# Mutational analysis of a minibinder against a Bacteroidales ATP-grasp protein

The starting design is a helical minibinder of 64 residues, modelled against an ATP-grasp domain-containing protein from Bacteroidales.

Target sequence: MKQRITILMLGGGRRVSMAELLKESGKRLGAEVQVVGYELITKVPLASAGKVVQGLAWDDPRVEDDVVRVAQEQEADILIPYSNAAVEVAAKVKSRLPDTFSPVCDADTAAVFFDKLEAAKAFKAAGMPIPRTYSVLNAELPAIAKPRHGRFSRGIKVFTNMDDLMQLKNIKDYLIQAYIPNHKEYTVDCYVTQSGEVLCKVPRLRLEISGGESTRAVTCRLPELQKMAGDVIEAFKLRGLVNIQYLYDEDRDRYLLMEVNPRLASGVVCSIRAGAPIPDYIIGESLGIPLHACDDWCDNTLMTRYWKEVIFYNS

Starting design: SEEEYEKLNLEELIELLYLFQDIQQNPDFTPESRKELEEEFKEFRKFLIKWHERYLRRERRRRR

Backbone model:
Amino acid sequence: MKQRITILMLGGGRRVSMAELLKESGKRLGAEVQVVGYELITKVPLASAGKVVQGLAWDDPRVEDDVVRVAQEQEADILIPYSNAAVEVAAKVKSRLPDTFSPVCDADTAAVFFDKLEAAKAFKAAGMPIPRTYSVLNAELPAIAKPRHGRFSRGIKVFTNMDDLMQLKNIKDYLIQAYIPNHKEYTVDCYVTQSGEVLCKVPRLRLEISGGESTRAVTCRLPELQKMAGDVIEAFKLRGLVNIQYLYDEDRDRYLLMEVNPRLASGVVCSIRAGAPIPDYIIGESLGIPLHACDDWCDNTLMTRYWKEVIFYNS
Amino acid sequence: SEEEYEKLNLEELIELLYLFQDIQQNPDFTPESRKELEEEFKEFRKFLIKWHERYLRRERRRRR
């Protein structure tokens, strides 16, 4: 008998491709997948692939109770967060939803990565290679200033002189690091079971970025970077859906850890279509079936993105 | 003054930089007081530039 699986997507309103991949995985596993979105507005692209329920803002003090309510009302089997705030909520409500699988690390683990300055301190303390980090007045130029709580690369500035840096408004709210002028950016898409087994680590080169999201990317078989990602997973006890961002310094021929995101990357479709069975891992772990590590995904799989519309008539 | 700034360590200089930025954004100051504070902040930044140049020279010598 086909099992019906309800997946509640927290903040994935534009992730139509991921919803379709989850449905395809359900068919492979003998399950019918239904997707439910949790969004501030319901007329979002995800509505073309599932039901969308109106939720609360992530900073609303009632949001944890509201997510629990919606998950129970919709009979959610799986809860997938698509933003850092959504990860925090999913992790915090996990014990209140014993019949709902959430492929996330615990809340305290996830919180390490939300403040870029605190994350950089944690990376350094764990012995991870990062760009040199400054306390402002000891900066060597050029330096890059990154908002501690920024997203989508917003508010990032590069400085070539100290007078301009010292005039950066609210400078205490920035992480100040060495600027690496000749670089490539990589993401490693990872899945880690709740017991700690790393099932995949898929590096991809970010070729084109728009609004902080990859619009062109290619999978790359990079054993050194895969090992480094494994070391990060172990050091921070990461679980579930993870993407780890690296800067490759071309001048010094080394990888520098930039960011850990305890959630899916927007570009994960590239890794999945390359053969990393991340949707099967999500659904399979929720069903308690045996899972197998995958390292035979296709190197040199190129993803490129385009625009597609979802139309709401009489709205 | 420059003499007073020379007595401060790195952490104290950073905290003073933050204080100047907080004051600069405070809407309660009169135009006269704001002008005086901005001139003082400009002099502080001139000091910090000299301090930073000395810091870089020391770091280059240490790395030799």
């Amino acid at each position: 008998m086909k099992q019906r699986i309800t997946i509640l997507m927290l903040g994935g309103g534009r992730r139509v491709s991921m919803a379709e991949l989850l449905k395809e995985s359900g068919k492979r596993l003998g399950a019918e997948v239904q997707v439910v979105g949790y969004e501030l507005i319901t007329k979002v692209p995800l509505a073309s692939a599932g039901k969308v329920v109106q939720g609360l803002a992530w900073d609303d003090p009632r949001v944890e109770d509201d997510v629990v309510r919606v998950a129970q009302e919709q009979e959610a089997d799986i809860l997938i967060p698509y933003s850092n705030a959504a990860v925090e909520v999913a992790a915090k409500v996990k014990s209140r939803l014993p019949d709902t699988f959430s492929p996330v690390c615990d809340a305290d683990t996830a919180a390490v990565f939300f403040d870029k300055l605190e994350a950089a301190k944690a990376f350094k303390a764990a012995g991870m290679p990062i760009p040199r980090t400054y306390s402002v007045l000891n900066a060597e130029l050029p330096a890059i200033a990154k908002p501690r709580h920024g997203r989508f690369s917003r508010g990032i500035k590069v400085f070539t002189n100290m007078d301009d840096l010292m005039q950066l408004k609210n400078i205490k709210d920035y992480l100040i690091q060495a600027y690496i002028p000749n670089h490539k950016e990589y993401t490693v898409d990872c899945y880690v079971t709740q017991s700690g087994e790393v099932l995949c680590k898929v590096p991809r080169l970010r070729l084109e970025i728009s609004g902080g999201e990859s619009t062109r990317a290619v999978t790359c078989r990079l054993p050194e970077l895969q090992k480094m990602a494994g070391d990060v997973i172990e050091a921070f006890k990461l679980r579930g859906l993870v993407n780890i961002q690296y800067l490759y310094d071309e001048d010094r021929d080394r990888y520098l850890l930039m960011e850990v995101n305890p959630r899916l990357a927007s570009g994960v479709v590239c890794s999945i279509r390359a053969g990393a069975p991340i949707p099967d891992y999500i659904i399979g772990e929720s069903l308690g079936i045996p899972l197998h590590a995958c390292d035979d995904w296709c190197d040199n799989t190129l993803m490129t993105r385009y625009w597609k519309e979802v139309i709401f008539y009489n709205s | 003054s420059e003499e007073e700034y020379e007595k401060l360590n790195l952490e104290e200089l950073i905290e003073l930089l933050y204080l100047f930025q907080d004051i600069q954004q405070n809407p309660d100051f009169t135009p006269e007081s704001r002008k005086e504070l901005e001139e003082e902040f400009k002099e502080f930044r001139k000091f910090l530039i000299k301090w930073h140049e000395r810091y870089l020279r020391r770091e280059r010598r240490r790395r030799r």

Below, residues numbered up to 64 belong to the binder and higher numbers to the target. On binder helix 2, Leu10 and Ile14 rest against target Leu137, Gln21 hydrogen-bonds to the target backbone, and Asp22 pairs with Lys172. On helix 3, Leu48 spans target Leu137 and Met166, while Arg45 and Arg63 form salt bridges with Asp163 and Glu140, respectively. All structures and binding effects come from computation, not measurement.

## 1. Leu48→Trp

Leu48→Trp is predicted to impair binding. The indole keeps leucine's contacts with target Leu137 and Met166 and adds Val136 and Met162. Neighboring contacts shift: binder Phe44 gains Met166, for example, while Ile49 loses it and Ile14 loses Ser135. The large ring may disturb the surrounding fit.

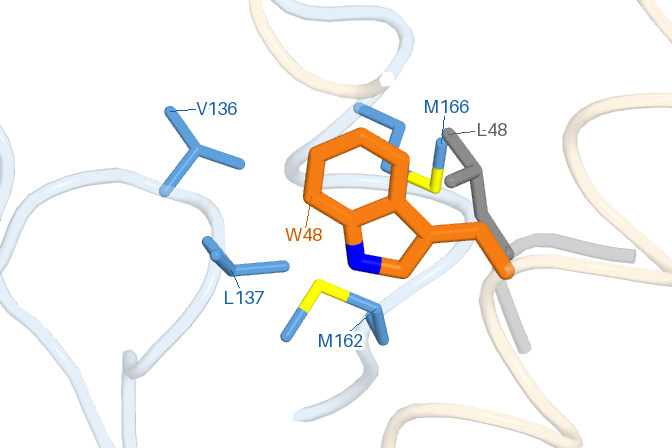
Leu48→Trp, with the old side chain in gray, the new one in orange, and target Val136, Leu137, Met162 and Met166 in blue. Throughout, dashed lines are the polar contacts of just the one model drawn; only those that persist from model to model count as bonds in the text.

## 2. Tyr18→Trp/His52→Leu/Tyr55→Asn

With Tyr18→Trp/His52→Leu/Tyr55→Asn, the design is predicted to bind far worse, and it cannot be placed reliably. In the starting design, Tyr18 lies against target Ile171 and Lys172, His52 hydrogen-bonds to the Ala139 backbone, and Tyr55 meets Asn138. A leucine side chain cannot make that hydrogen bond, although any of the mutations could be responsible.

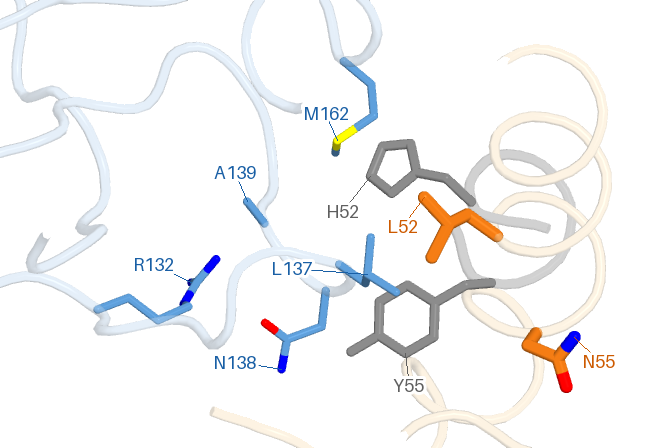
His52→Leu/Tyr55→Asn near target Arg132, Leu137, Asn138, Ala139 and Met162.

## 3. Leu13→Ile/His52→Ile/Tyr55→Met

The calculation strongly disfavors Leu13→Ile/His52→Ile/Tyr55→Met and leaves the binding geometry uncertain. The mutations again remove the histidine that bonds to target Ala139 and the ring that meets Asn138, and they reshape a side chain that only grazes Leu137. This design does not separate their effects.

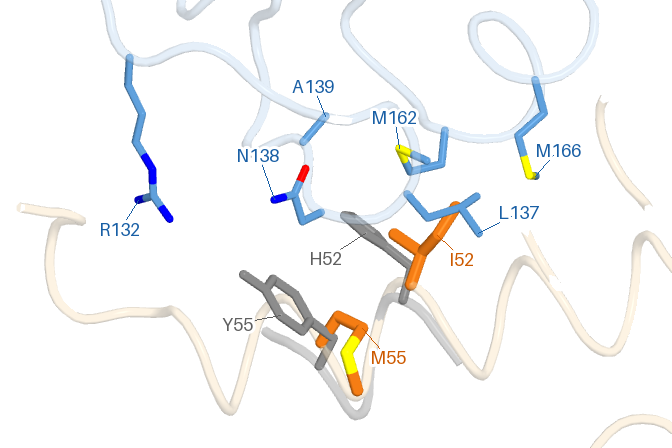
His52→Ile/Tyr55→Met, laid onto the earlier design's pose, near target Leu137, Asn138, Ala139 and Met162.

## 4. Leu56→Met

Leu56→Met leaves predicted binding about the same. Leucine hardly reaches target Ala139 and Glu140, whereas the longer methionine settles against Glu140. Binder Gln21 also trades a backbone hydrogen bond at Met166 for one at Asn170. The starting design remains the current lead.

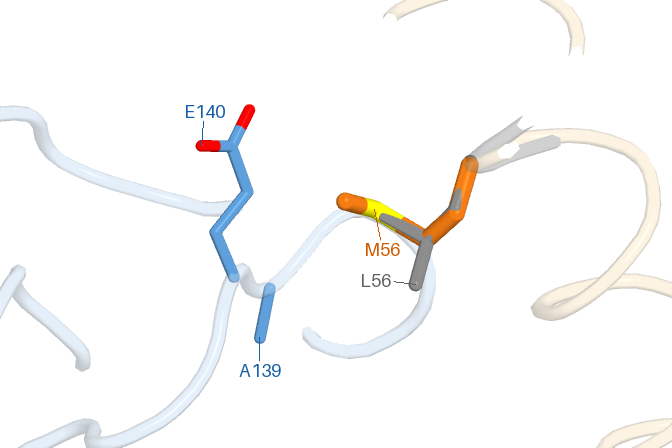
Leu56→Met beside target Ala139 and Glu140.

## 5. Leu13→Ile/Leu17→Arg/Leu48→Tyr

The modelled interface deteriorates sharply with Leu13→Ile/Leu17→Arg/Leu48→Tyr, and no dependable complex emerges. Binder Leu17 sits at the margin of target Val136, Leu137, Met166 and Ile171, the nonpolar patch that Leu48 also contacts. A charge and a hydroxyl could be costly there, but the change at position 13 may matter as well.

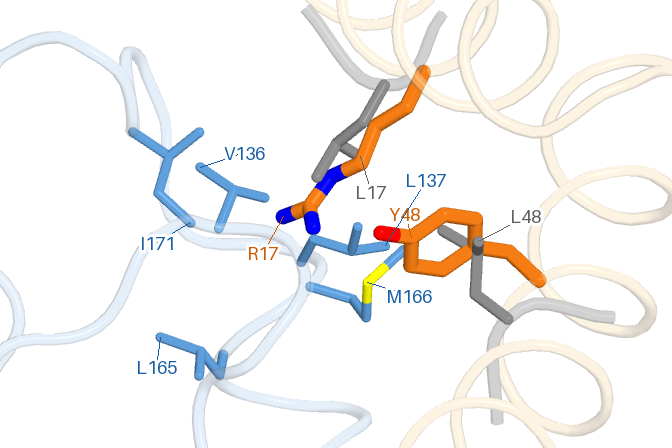
Leu17→Arg/Leu48→Tyr with target Val136, Leu137, Leu165, Met166 and Ile171.

## 6. Leu13→Ile

Leu13→Ile alone is predicted to impair binding severely, leaving the binder's placement unresolved. Leucine's marginal contact with target Leu137 does not explain so large an effect. Isoleucine branches next to the backbone and may fit helix 2 poorly. This mutation could account for designs 3 and 5, so those results say little about their other mutations.

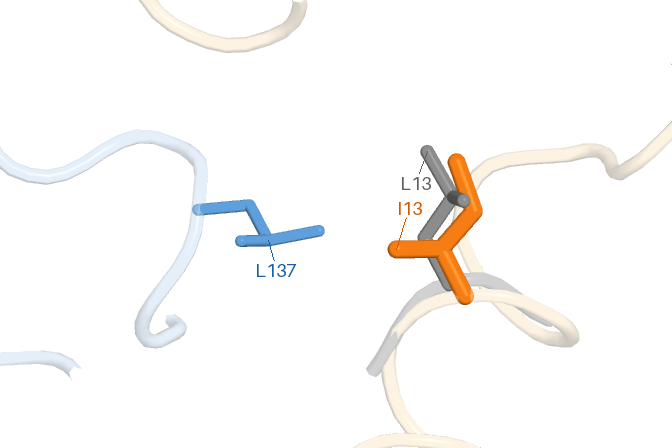
Leu13→Ile beside target Leu137.

## 7. Leu10→Met/Ile49→Val/Arg54→Glu

The design carrying Leu10→Met/Ile49→Val/Arg54→Glu is predicted to bind better and becomes the current lead. Met10 retains target Leu137 and extends to Asn138, while the smaller Val49 keeps Asp163 but releases Met166. Position 54 has no persistent target contact before or after. Binder Gln21 adds a hydrogen bond to the Asn170 backbone. Fuller engagement of the target's loops may explain the gain, but no single mutation can be credited.

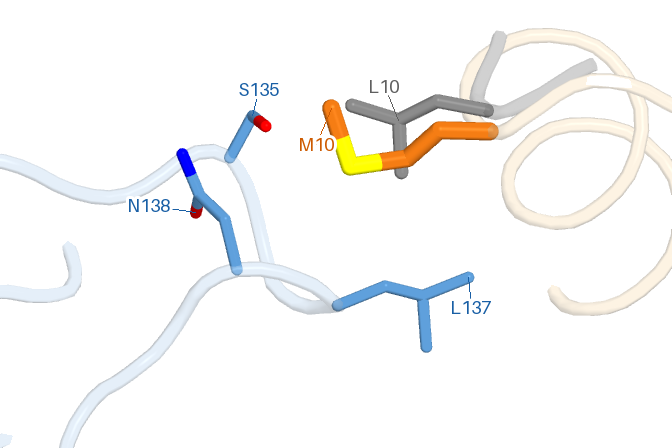
Leu10→Met with target Ser135, Leu137 and Asn138.

## 8. Leu13→Tyr/Gln25→Leu/Leu48→Phe

Predicted binding is essentially unchanged by Leu13→Tyr/Gln25→Leu/Leu48→Phe, which is not kept. Leu13 rests against target Leu137 in the current lead, but tyrosine only brushes it, and Leu25 gives up glutamine's hydrogen bond to Asn170. Phe48 adds Met162, and binder Leu17 and Phe44 gain nonpolar contacts, while Trp51 loses Leu137. Gains and losses plausibly cancel.

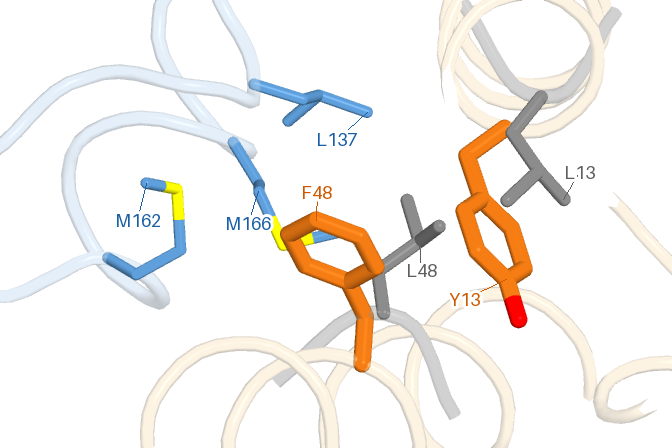
Leu13→Tyr/Leu48→Phe with target Leu137, Met162 and Met166.

## 9. Leu13→Asp/Gln25→Leu/Leu56→Val

Leu13→Asp/Gln25→Leu/Leu56→Val is heavily disfavored by the calculation. Asp13 makes little contact with target Leu137, and binder positions 21 and 25 both lose their hydrogen bonds to Asn170. Val56 and Arg60 engage Glu140 without making up the difference. Because design 8 tolerates Gln25→Leu, a carboxylate beside nonpolar Leu137 is a likelier cause, although it is not tested alone.

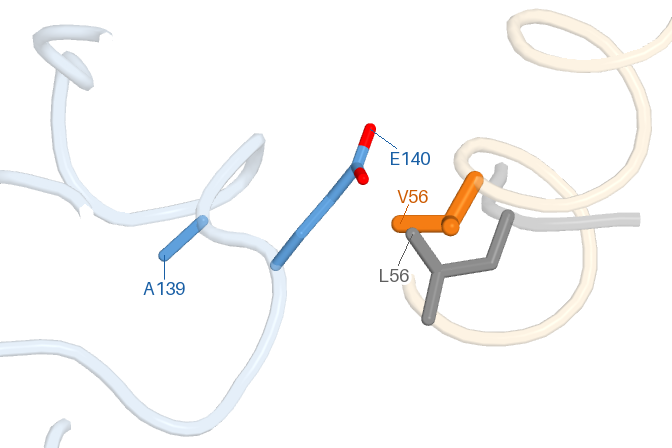
Leu56→Val beside target Ala139 and Glu140.

## 10. Arg45→Phe

With Arg45→Phe, the design is predicted to bind worse. Arginine forms a salt bridge with target Asp163 and lies along Met166 and Gln167, of which phenylalanine retains only Gln167. Binder Val49 gains contact with Met166, but Gln21 loses its hydrogen bond to that residue's backbone. The site appears to suit a long side chain ending in a positive charge.

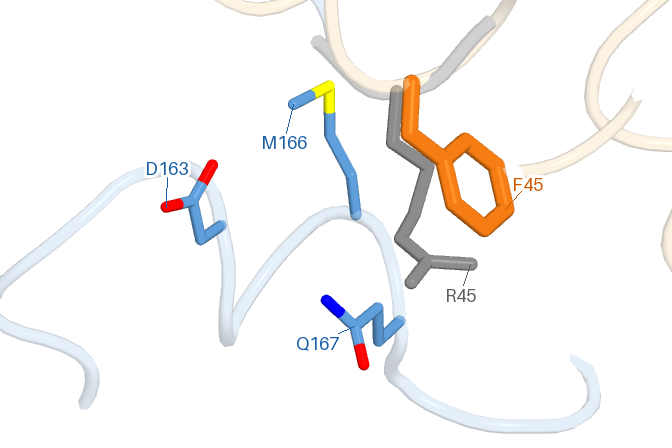
Arg45→Phe with target Asp163, Met166 and Gln167.

## 11. Leu56→Met

Introduced into design 7, Leu56→Met again makes no appreciable difference to predicted binding. Methionine reaches target Glu140 more fully than leucine does, and the other contacts stay as they are. A nonpolar contact with this charged residue seems to be worth little, and the current lead stands.

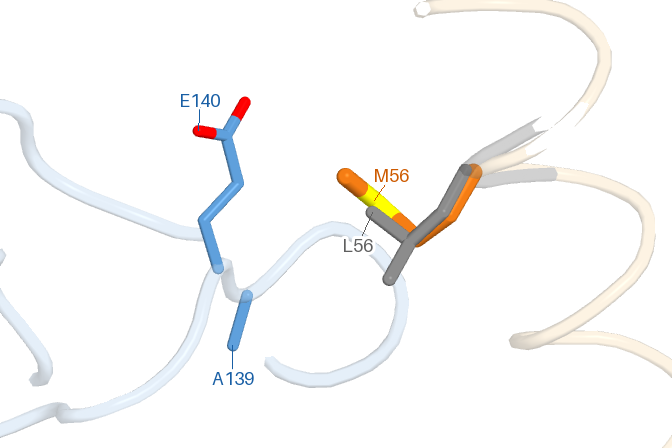
Leu56→Met near target Ala139 and Glu140.

## 12. Phe41→Trp

The modelled interface improves with Phe41→Trp, and the mutation is carried forward. Phenylalanine only skims target Met166, whereas tryptophan lies against both Met166 and Gln167. With no other contact changing, the larger ring probably helps by covering a stretch of target helix that the smaller one leaves open.

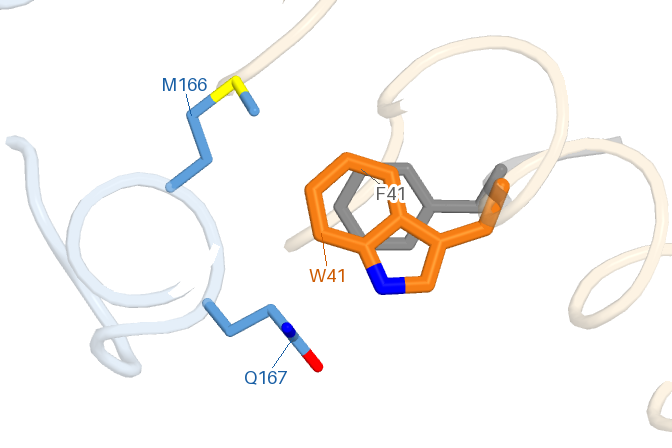
Phe41→Trp beside target Met166 and Gln167.

## 13. Glu38→Asn/Leu48→Gly/Leu56→Met

Glu38→Asn/Leu48→Gly/Leu56→Met is predicted to improve binding, and all three mutations enter the current lead. Gly48 largely withdraws from target Leu137 and Met166, and binder Met10 loses Leu137. In exchange, binder Leu17 closes against Met166 and Ile171, and Phe44 against Met166. Met56 meets Glu140, while position 38 makes no lasting target contact in either form.

Removing the side chain at 48 may let its neighbors seat more closely. Leu56→Met alone is neutral in earlier designs, which points toward the other mutations or the combination, but their contributions remain unresolved.

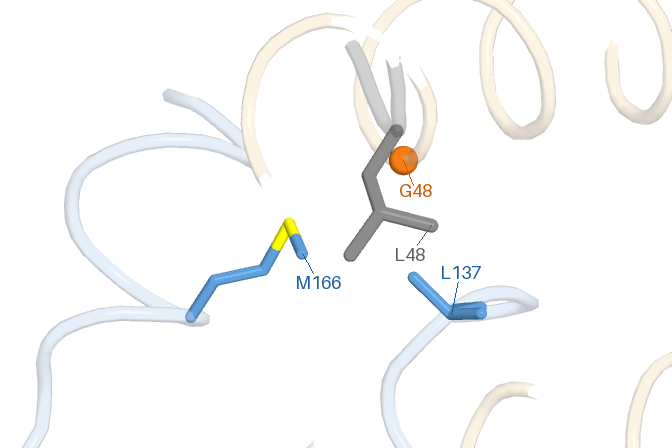
Leu48→Gly with target Leu137 and Met166.

## 14. Met10→Leu

The reversion Met10→Leu is neither favored nor disfavored by the calculation, so Met10 stays. Leucine holds target Asn138 and regains Leu137, and binder Leu17 picks up Val136. In this background, either nonpolar side chain appears adequate.

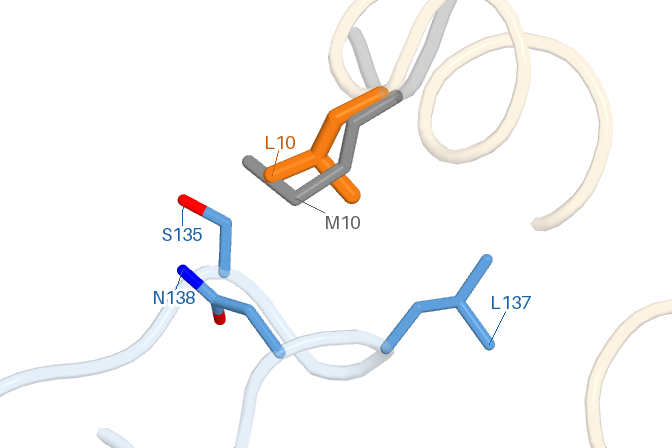
Met10→Leu with target Ser135, Leu137 and Asn138.

## 15. Met10→Gln/Tyr18→Phe/Arg45→Ser

The design with Met10→Gln/Tyr18→Phe/Arg45→Ser is predicted to bind far worse. Gln10 replaces contact with target Asn138 by a hydrogen bond to Ser135, and Phe18 preserves tyrosine's contacts. Ser45 and Trp41 hydrogen-bond to Gln167, but the salt bridge to Asp163 disappears. Binder Gln21 also loses its bond to the Met166 backbone, and His52 its contact with Leu141. The parallel with design 10 suggests that removing Arg45 contributes.

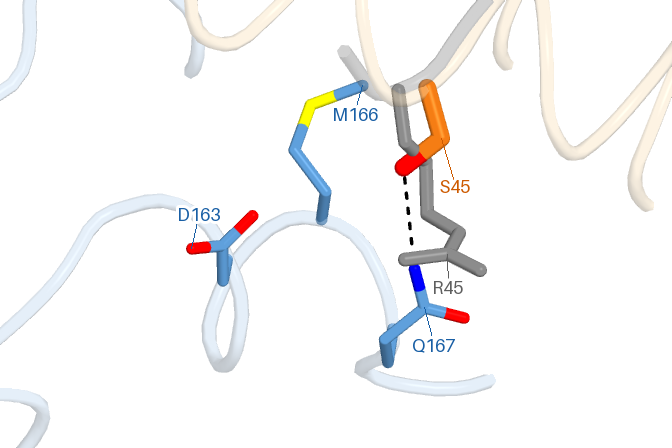
Arg45→Ser with target Asp163, Met166 and Gln167.

## 16. Tyr18→Leu/Gln25→Glu/Arg45→Asp

Tyr18→Leu/Gln25→Glu/Arg45→Asp is predicted to impair binding greatly, and the complex is too uncertain for new contacts to be assigned. In the current lead's geometry, Asp45 would face target Asp163, probably turning attraction into repulsion. Losing the ring against Ile171 and Lys172, or the amide that bonds to Asn170, may add to the effect.

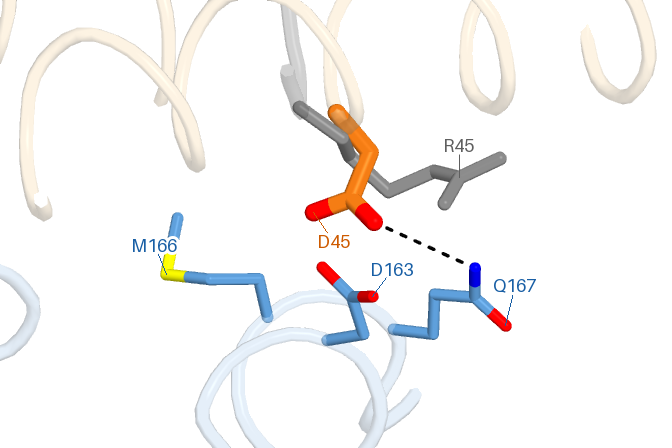
Arg45→Asp near target Asp163, Met166 and Gln167.

## The final design and what the target wants

Design 13 is the best overall and is predicted to bind far better than the starting design, with a confidently modelled interface. It carries Leu10→Met/Glu38→Asn/Phe41→Trp/Leu48→Gly/Ile49→Val/Arg54→Glu/Leu56→Met.

Final sequence: SEEEYEKLNMEELIELLYLFQDIQQNPDFTPESRKELNEEWKEFRKFGVKWHEEYMRRERRRRR

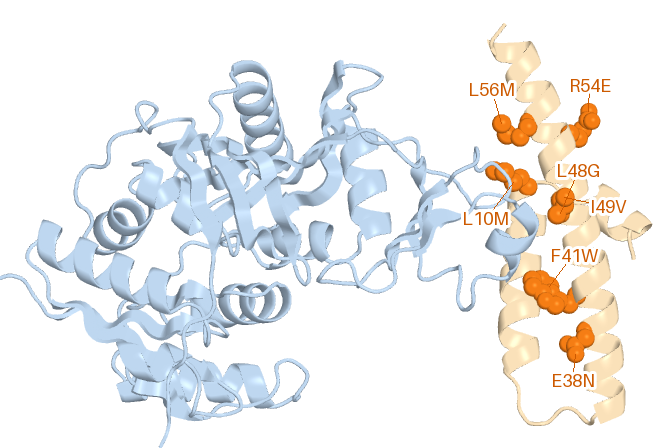
The final complex, with the target in pale blue, the binder in pale orange, and side chains that differ from the start as orange spheres.

The predictions favor nonpolar coverage of target Leu137, Met166 and Ile171. Binder Leu13, Ile14 and Trp51 meet Leu137, Leu17 and Phe44 meet Met166, and Tyr18 lies over Ile171. Tryptophan at 41, against Met166 and Gln167, is the only predicted gain traced to a single mutation. Position 10 accepts leucine or methionine, as does 56, and small residues at 48 and 49 are favored in the combinations tested.

Around this patch, the favored designs keep a set of polar anchors. Arg45, paired with target Asp163, has the most direct support. Gln21 bonds to the backbone between Met166 and Ile171, His52 bonds to the Ala139 backbone, and Asp22 and Arg63 pair with Lys172 and Glu140, although none of these is tested alone.

The calculations argue against isoleucine at 13, tryptophan at 48 and replacement of Arg45. Less directly, they warn against charged residues facing the nonpolar patch. Extra contacts do not ensure better predicted binding: tryptophan is favored at 41, where it leaves its neighbors' contacts intact, and disfavored at 48, where it rearranges them.